# Designing an antibody against a YCII-related protein

The target is a YCII-related domain-containing protein from Rhodobacterales.

Target sequence: MTHWTVTFQDAPDMARVRADRARRDAHIAFVRAHPELQIGGALAMRPEQDFPGAIWNVEAASRDAVERLILRDPYYVASLRRYQITKWGRLPVTDAPVA

Starting Fv, with heavy (HC) and light (LC) chains each numbered sequentially: VH: QVQLVQSGAEVKKPGSSVKVSCKASGGSISNSIIGWVRQAPGQGLEWVGSVIPIFGFANYARKFQGRVTITADKSSNIAYMELTSLRFEDTAVYYCARDRLKFVNPDELKYSGAFDVWGQGTTVTVSS VL: QSALTQPPSASGSPGQSVTISCTGTYNDGGKLKYVSWYQQHAGKVPKLMIFEVSKRPSGVPDRFSGSKSGNTASLTVSGLQAEDEADYYCSSDTGSFVALVFGGGTKLTVL

The two are predicted to dock like this:
Amino acid sequence: MTHWTVTFQDAPDMARVRADRARRDAHIAFVRAHPELQIGGALAMRPEQDFPGAIWNVEAASRDAVERLILRDPYYVASLRRYQITKWGRLPVTDAPVA
Amino acid sequence: QVQLVQSGAEVKKPGSSVKVSCKASGGSISNSIIGWVRQAPGQGLEWVGSVIPIFGFANYARKFQGRVTITADKSSNIAYMELTSLRFEDTAVYYCARDRLKFVNPDELKYSGAFDVWGQGTTVTVSS
Amino acid sequence: QSALTQPPSASGSPGQSVTISCTGTYNDGGKLKYVSWYQQHAGKVPKLMIFEVSKRPSGVPDRFSGSKSGNTASLTVSGLQAEDEADYYCSSDTGSFVALVFGGGTKLTVL
């Protein structure tokens, strides 16, 4: 398994999607069904900030598995939510820390 | 080379809060994971939590969840640890330390998995 | 869920080799993957000696070596010298993102 970070960039109208009761309930159920997904709690207090609307930390085997989670989230709206998927890895030996 | 310099010693009463600073020089904290590790008198090292300044994301050891906040100010190159509801057991030296973090392309970060630079430590004494 | 167990002490005479163990305990089938080792002299800050099981940072003598077999990592100090007398801590990921755990530490005495 690999660590991934997803950074979301939301348009202002994304606030309406998040406020929709049916979508919010479905999103909560989605998150509970996916223990590999951790959502940053601080973002719930920032409706329209410089920082992206959400940040995810995901344990997944591949980028495709991460992207499937993004696209299946009831909050996902292609015209309102952009995303970047960042893979975490170890440094090569040539970039090892200097003591 | 990167150096980490911490704020001075603190004496605090039970129930109060402490905020320790960790200023980096010789490199940006945006190229780092900044961790906080404490050591009570005569005891071993204990991880408190870490922040990833480029994302503003922090994670904490379970025993500190709800009492600790770790933040970073990229513009001043300073990381902070704030511990609230202090108890006598929180008496310790608190170290900040960094793990190297590097984008190798826009979609991939790498880290070494170890703290290679340590601050000098900040003694926090909780007494009545 | 993980915990790292080290012997509380180890000793050797100058010129000898000493090995300090670090055993990960996992209730959920987890495995020890990456281990780092830190040296701490009395009253001093910790210093990284080994990372990623067996890699040495620049400036750490090659008489310090690391290895792993199963869930037990080992730090070996060969050609033991008086200045090697210190506390040694292993560290590993806990399975949570960027979360770490330290072993309880081993006091190495040079006789």

All structures and binding effects here are model predictions, and experiments might show something different.

## HC CDR3 and its neighbours

What does HC L101A/Y111F do to the starting design, our first template? Predicted affinity decreases sharply, and the mutant cannot be placed reliably on the target. In the template, HC Leu101 rests against target Trp88, while HC Tyr111 lies along target Trp88, Gly89 and Arg90. Losing leucine's bulk, tyrosine's hydroxyl or both could be responsible.

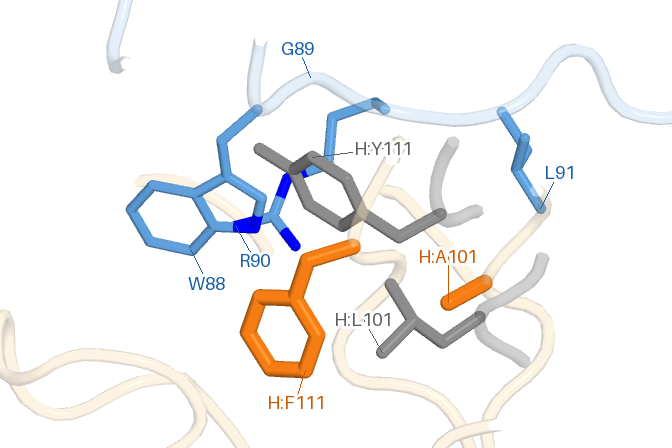
HC L101A/Y111F beside target Trp88, Gly89, Arg90 and Leu91, with old side chains gray, new ones orange and target residues blue. These views use one predicted model apiece and draw its polar contacts as dashes; the description keeps to bonds found in a majority of the models.

How does HC D107S with LC P57S compare? The score is essentially level, and the template stays. HC Ser107 keeps the backbone hydrogen bond to target Lys87, which needs no particular side chain. LC Ser57 gives up proline's contact with target Ala99, and several contacts with target Pro97 vanish, suggesting that this tail contributes little.

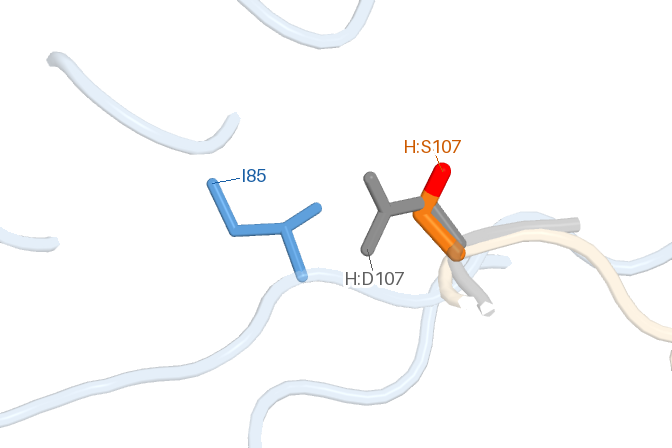
HC D107S near target Ile85.

What follows from HC G56L/K110Y? This mutant is superior by the score and becomes the template. HC Leu56 forms a backbone hydrogen bond with target Ala42, where glycine had no stable contact. HC Tyr110 covers target Gly89, Arg90 and Leu91 as lysine did, but without a positive charge beside the arginine. The binder also shifts, letting LC Tyr34 reach target Val93 and the Leu91 backbone. Either substitution could account for the gain.

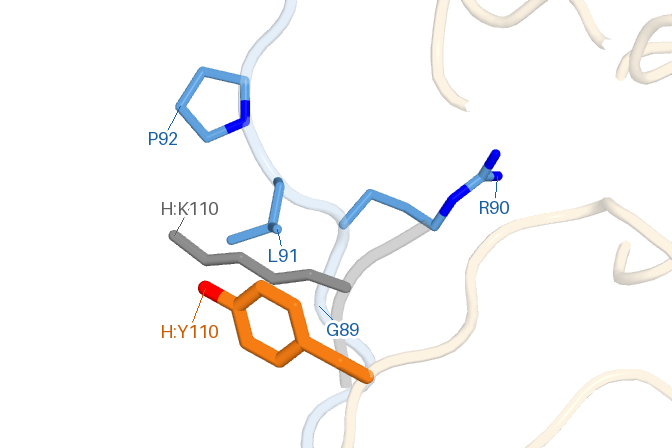
HC K110Y alongside target Gly89, Arg90, Leu91 and Pro92.

What about HC Y111T with LC D93E? The pair is expected to hurt. HC Tyr111 hydrogen-bonded to target Gly89 and Arg90, whereas the shorter threonine keeps only the contact with target Trp88. LC Glu93 preserves the salt bridge to target Arg90, but the binder moves and other hydrogen bonds disappear. This mutant alone cannot apportion the loss.

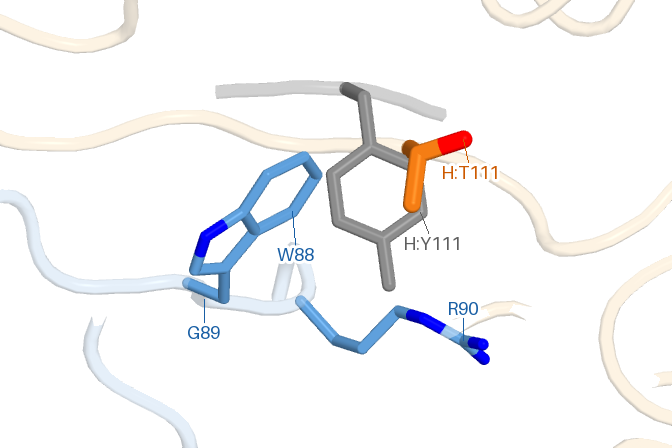
HC Y111T with target Trp88, Gly89 and Arg90.

What happens with HC G113T? It is far inferior by the score, with no dependable binding mode. HC Gly113, in CDR3, only grazes target Arg90. A branched side chain may crowd this spot, or the loop may need a backbone shape that glycine adopts most easily.

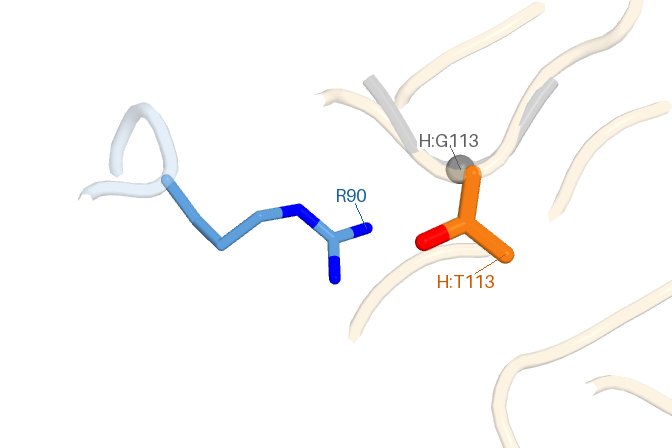
HC G113T near target Arg90, overlaid on the template's pose.

## The LC loops around target Arg90

How do the aromatic positions respond to LC Y34W/F97L? Predicted affinity decreases steeply. LC Trp34, in CDR1, still meets target Arg90, Leu91 and Val93, but loses tyrosine's hydrogen bond to the Leu91 backbone. LC Leu97, in CDR3, retains the contacts with target His3 and Trp88. The missing bond is a plausible cause, though leucine may also fit less well than a flat ring.

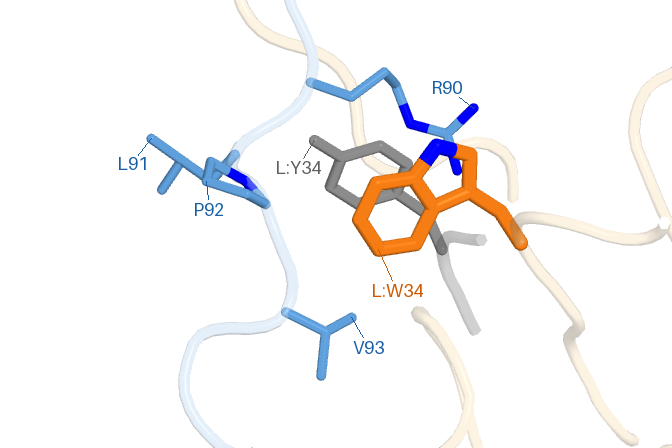
LC Y34W facing target Arg90, Leu91, Pro92 and Val93.

What does LC D93E do by itself? It is inferior by the score. The salt bridge to target Arg90 survives the extra methylene, and only a contact between LC Glu52 and target Leu91 is lost, so the contacts explain little. The result does mean that the earlier loss with HC Y111T cannot simply be assigned to threonine.

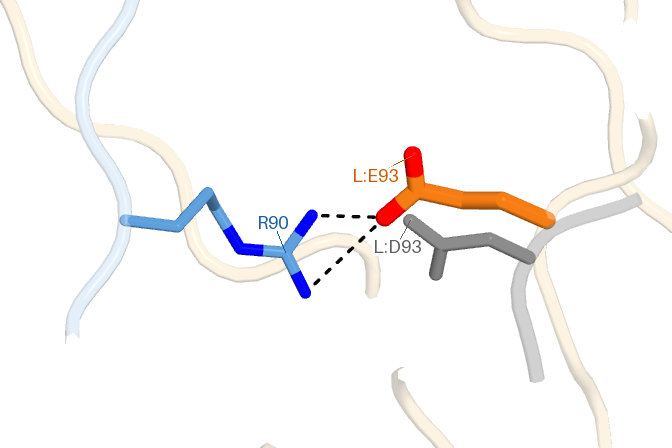
LC D93E opposite target Arg90.

## HC CDR2, the Trp88 patch and the LC edge

Does HC F55H/Y110T change the picture? Predicted affinity holds roughly steady, and the template is kept. HC His55, in CDR2, still touches target Thr5 and Trp88 but no longer Thr86. HC Thr110 retains target Gly89 while releasing Arg90 and Leu91. Unless the two effects cancel, neither large ring seems essential.

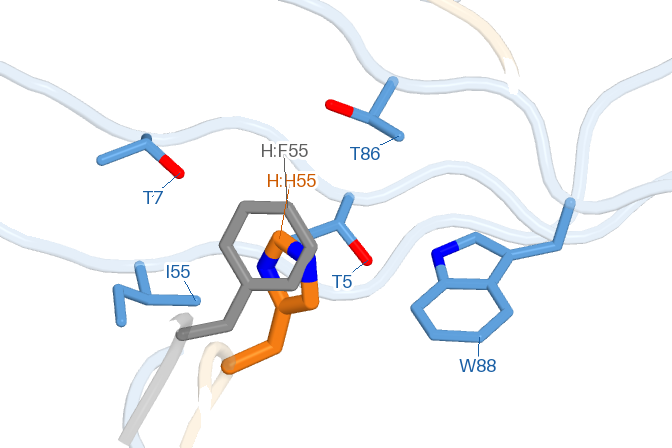
HC F55H among target Thr5, Thr7, Ile55, Thr86 and Trp88.

Where does HC L101F with LC D93E lead? Predicted affinity increases, and both substitutions enter the template. HC Phe101 takes over leucine's contact with target Trp88, offering the indole a broader, aromatic surface. LC Glu93 maintains the salt bridge, while HC CDR2 gains contacts with target Gly40, Ile55 and Asn57. Since LC D93E alone was unfavorable on the same template, phenylalanine probably supplies the benefit.

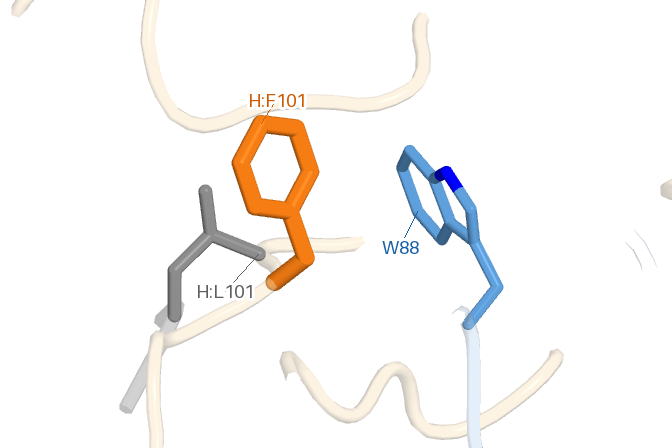
HC L101F against target Trp88.

What comes of HC I54M with LC V53I? The combination is expected to hurt. HC Met54 brushes target Ile55 just as isoleucine did, and LC Ile53 keeps valine's contact with target Val93. Neither finds a new partner, and LC Tyr34 loses its packing against target Leu91. The contacts offer no firmer explanation.

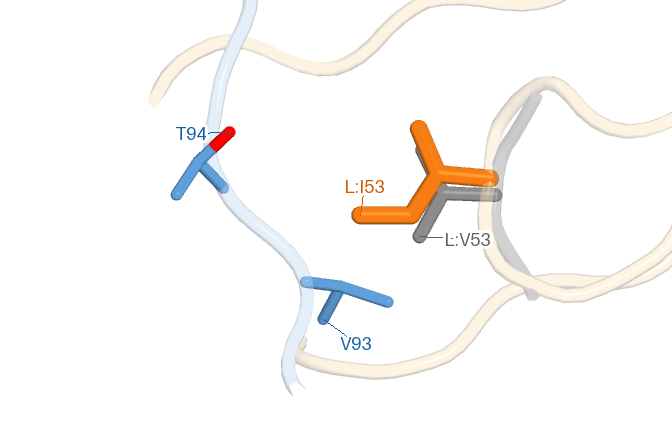
LC V53I beside target Val93 and Thr94.

How does LC L32F/E93D fare? It scores about the same, so neither substitution is kept. LC residue 32 makes no lasting target contact as leucine or phenylalanine, and LC Asp93 still pairs with target Arg90. In this setting, either acid appears workable.

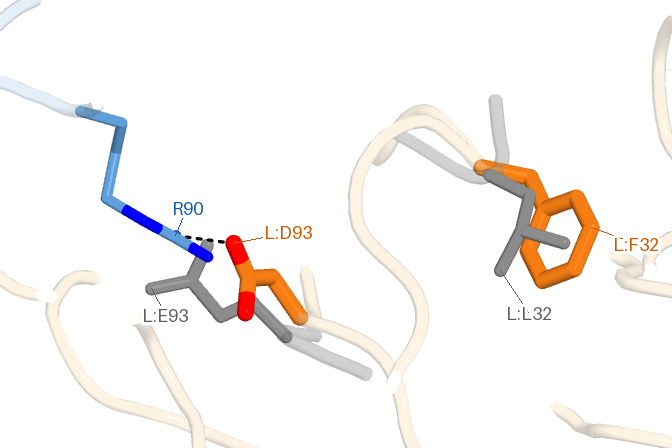
LC L32F/E93D with target Arg90.

What is the effect of HC F57D/Y110Q? Predicted affinity decreases. HC Phe57 lay against target His3, Gln38 and Asn57; in a shifted pose, aspartate instead touches target Ile55 and hydrogen-bonds to Asn57 and the Gly41 backbone. HC Gln110 keeps tyrosine's partners and adds target Pro92. The new bonds may not repay the cost of shielding a charge from water, particularly as HC Leu56 loses its packing, but the glutamine could contribute too.

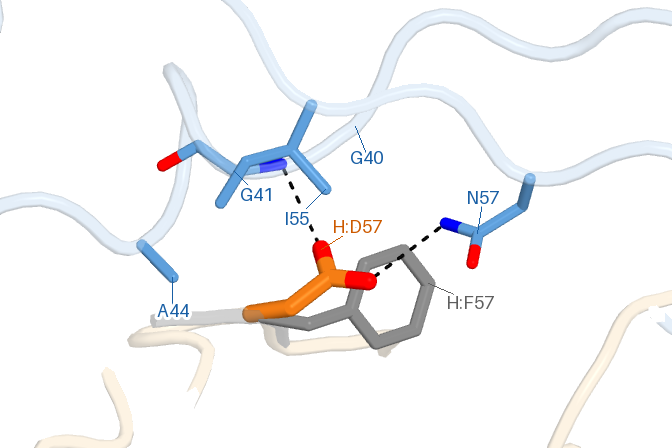
HC F57D near target Gly40, Gly41, Ala44, Ile55 and Asn57, with the template overlaid on the new pose.

And HC F55I/Y110D? This mutant is inferior by the score. HC Ile55 preserves phenylalanine's contacts with target Thr5, Trp88 and Asn57. HC Asp110 hardly reaches target Gly89, Arg90 and Leu91, all of which tyrosine covered. Threonine also gave up coverage here without an overall penalty, so aspartate's charge or isoleucine's shape may matter more than lost area.

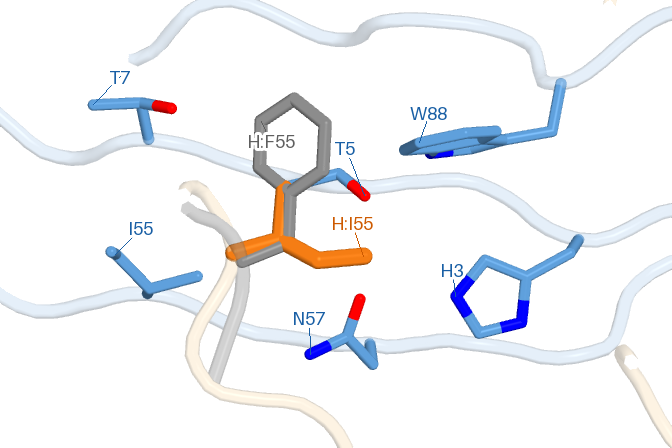
HC F55I among target His3, Thr5, Thr7, Ile55, Asn57 and Trp88.

## Along target Thr86 to Val93, and across to Asn57

What does LC Y34L reveal? It is expected to hurt a great deal. Leucine touches only target Arg90, giving up Val93, Leu91 and the hydrogen bond to the Leu91 backbone. HC Tyr111 and HC Ser112 also lose their bonds to target Arg90. Both replacements at LC position 34 lack tyrosine's hydrogen bond, suggesting that its ring and hydroxyl together secure this region.

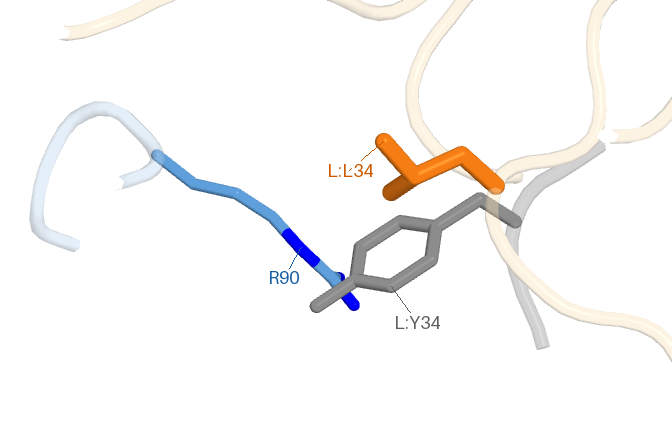
LC Y34L near target Arg90, with the template overlaid on the new pose.

How is HC I33K/G113I received? Predicted affinity decreases drastically, and no trustworthy complex emerges. In the template, HC Ile33 of CDR1 lightly touches target Trp88, and HC Gly113 skims target Arg90. The glycine replacement echoes the threonine result and could suffice, although a lysine charge beside the tryptophan may add to the damage.

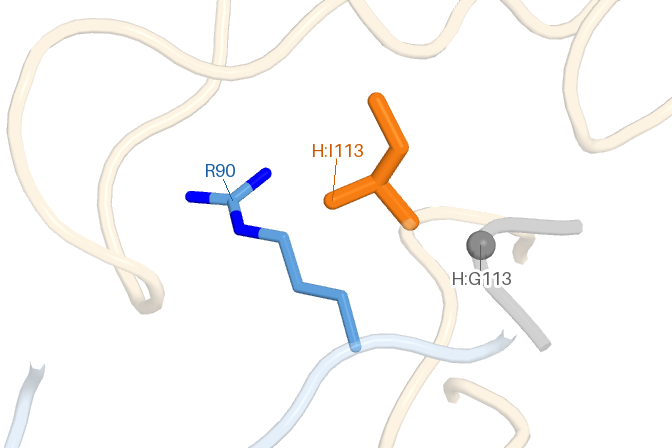
HC G113I next to target Arg90.

What does HC F55S bring? Predicted affinity increases, making this the new template. Serine gives up the ring's packing on target Thr5 and Trp88, keeps the backbone hydrogen bond to target Asn57, and adds a side-chain bond to the same residue. HC Pro106 gains a backbone bond to target Thr86, although HC Leu56 loses packing. A small hydroxyl side chain apparently suits this polar partner better than a large ring.

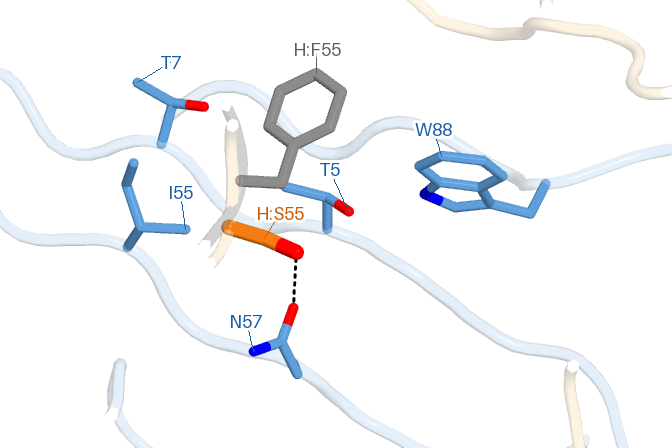
HC F55S with target Thr5, Thr7, Ile55, Asn57 and Trp88.

How does HC L109M with LC K55D turn out? It is inferior by the score. HC Met109 keeps leucine's packing on target Thr86 and Trp88 and the backbone bonds to Lys87 and Gly89. LC Asp55 loses lysine's faint contact with target Leu91, and the bond from HC Pro106 to target Thr86 disappears. Methionine's flexibility or the LC charge reversal might be the cause.

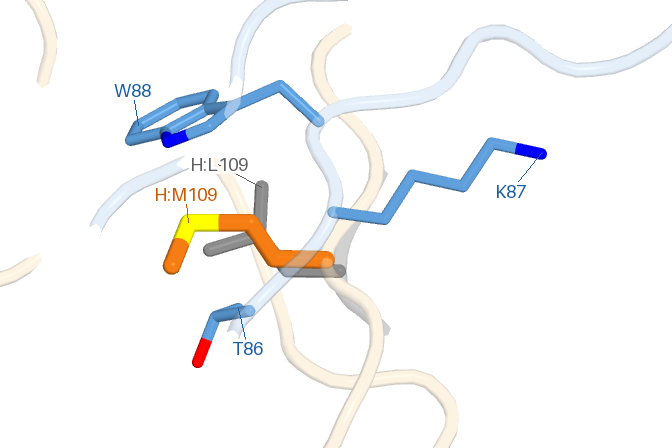
HC L109M along target Thr86, Lys87 and Trp88.

What if HC S55F/L56G restores the original CDR2? The reversal is expected to hurt, and the template stands. HC Phe55 regains target Thr5 and Trp88, but the hydrogen bonds from this position to target Asn57 are gone. HC Gly56 loses leucine's slight contact with target Gly41. Removing serine could explain the result, leaving leucine's own value unsettled.

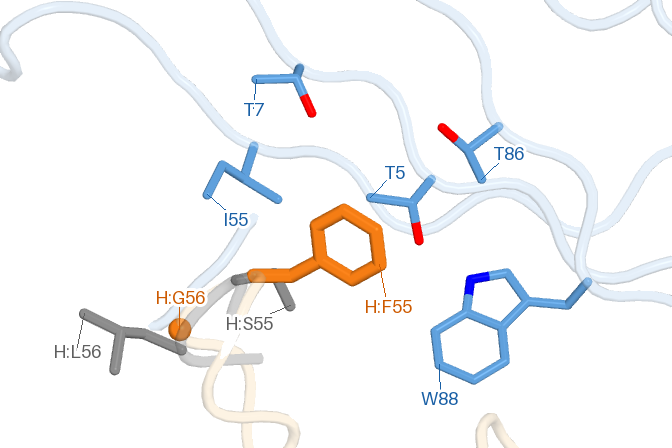
HC S55F/L56G near target Thr5, Thr7, Ile55, Thr86 and Trp88, with the template overlaid on the new pose.

## What this target wants

The best design carries HC F55S/G56L/L101F/K110Y and LC D93E. It is far superior to the start by the score, and its interface is modelled with confidence.

Final sequence: VH: QVQLVQSGAEVKKPGSSVKVSCKASGGSISNSIIGWVRQAPGQGLEWVGSVIPISLFANYARKFQGRVTITADKSSNIAYMELTSLRFEDTAVYYCARDRFKFVNPDELYYSGAFDVWGQGTTVTVSS VL: QSALTQPPSASGSPGQSVTISCTGTYNDGGKLKYVSWYQQHAGKVPKLMIFEVSKRPSGVPDRFSGSKSGNTASLTVSGLQAEDEADYYCSSETGSFVALVFGGGTKLTVL

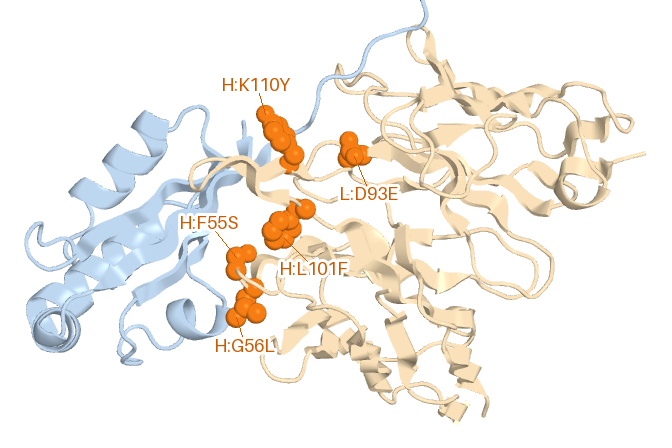
The final complex, with the target pale blue, the binder pale orange and side chains that differ from the start as orange spheres.

The predictions favor an HC CDR3 that runs along target Lys87 to Gly89, held by backbone hydrogen bonds from HC Asp107, Leu109 and Tyr111. Target Trp88 is best served by a nonpolar surround, including HC Ile33, Ile52, Phe101, Leu109 and Tyr111 and LC Phe97. The evidence is clearest for phenylalanine at HC 101.

Around target Arg90 and Leu91, they favor tyrosine at LC 34, glycine at HC 113 and keeping an acid at LC 93. Tyrosine at HC 110 and 111 belongs to the best design, though neither was tested alone. Facing target Asn57, they favor a small hydrogen-bonding serine at HC 55, with HC Phe57 retained beside it.

The clearest things to avoid are branched side chains at HC 113 and loss of the tyrosine at LC 34. Shrinking HC 101 or 111, or adding charge at HC 33, 57 or 110, also looks risky, although those substitutions were only tried in pairs.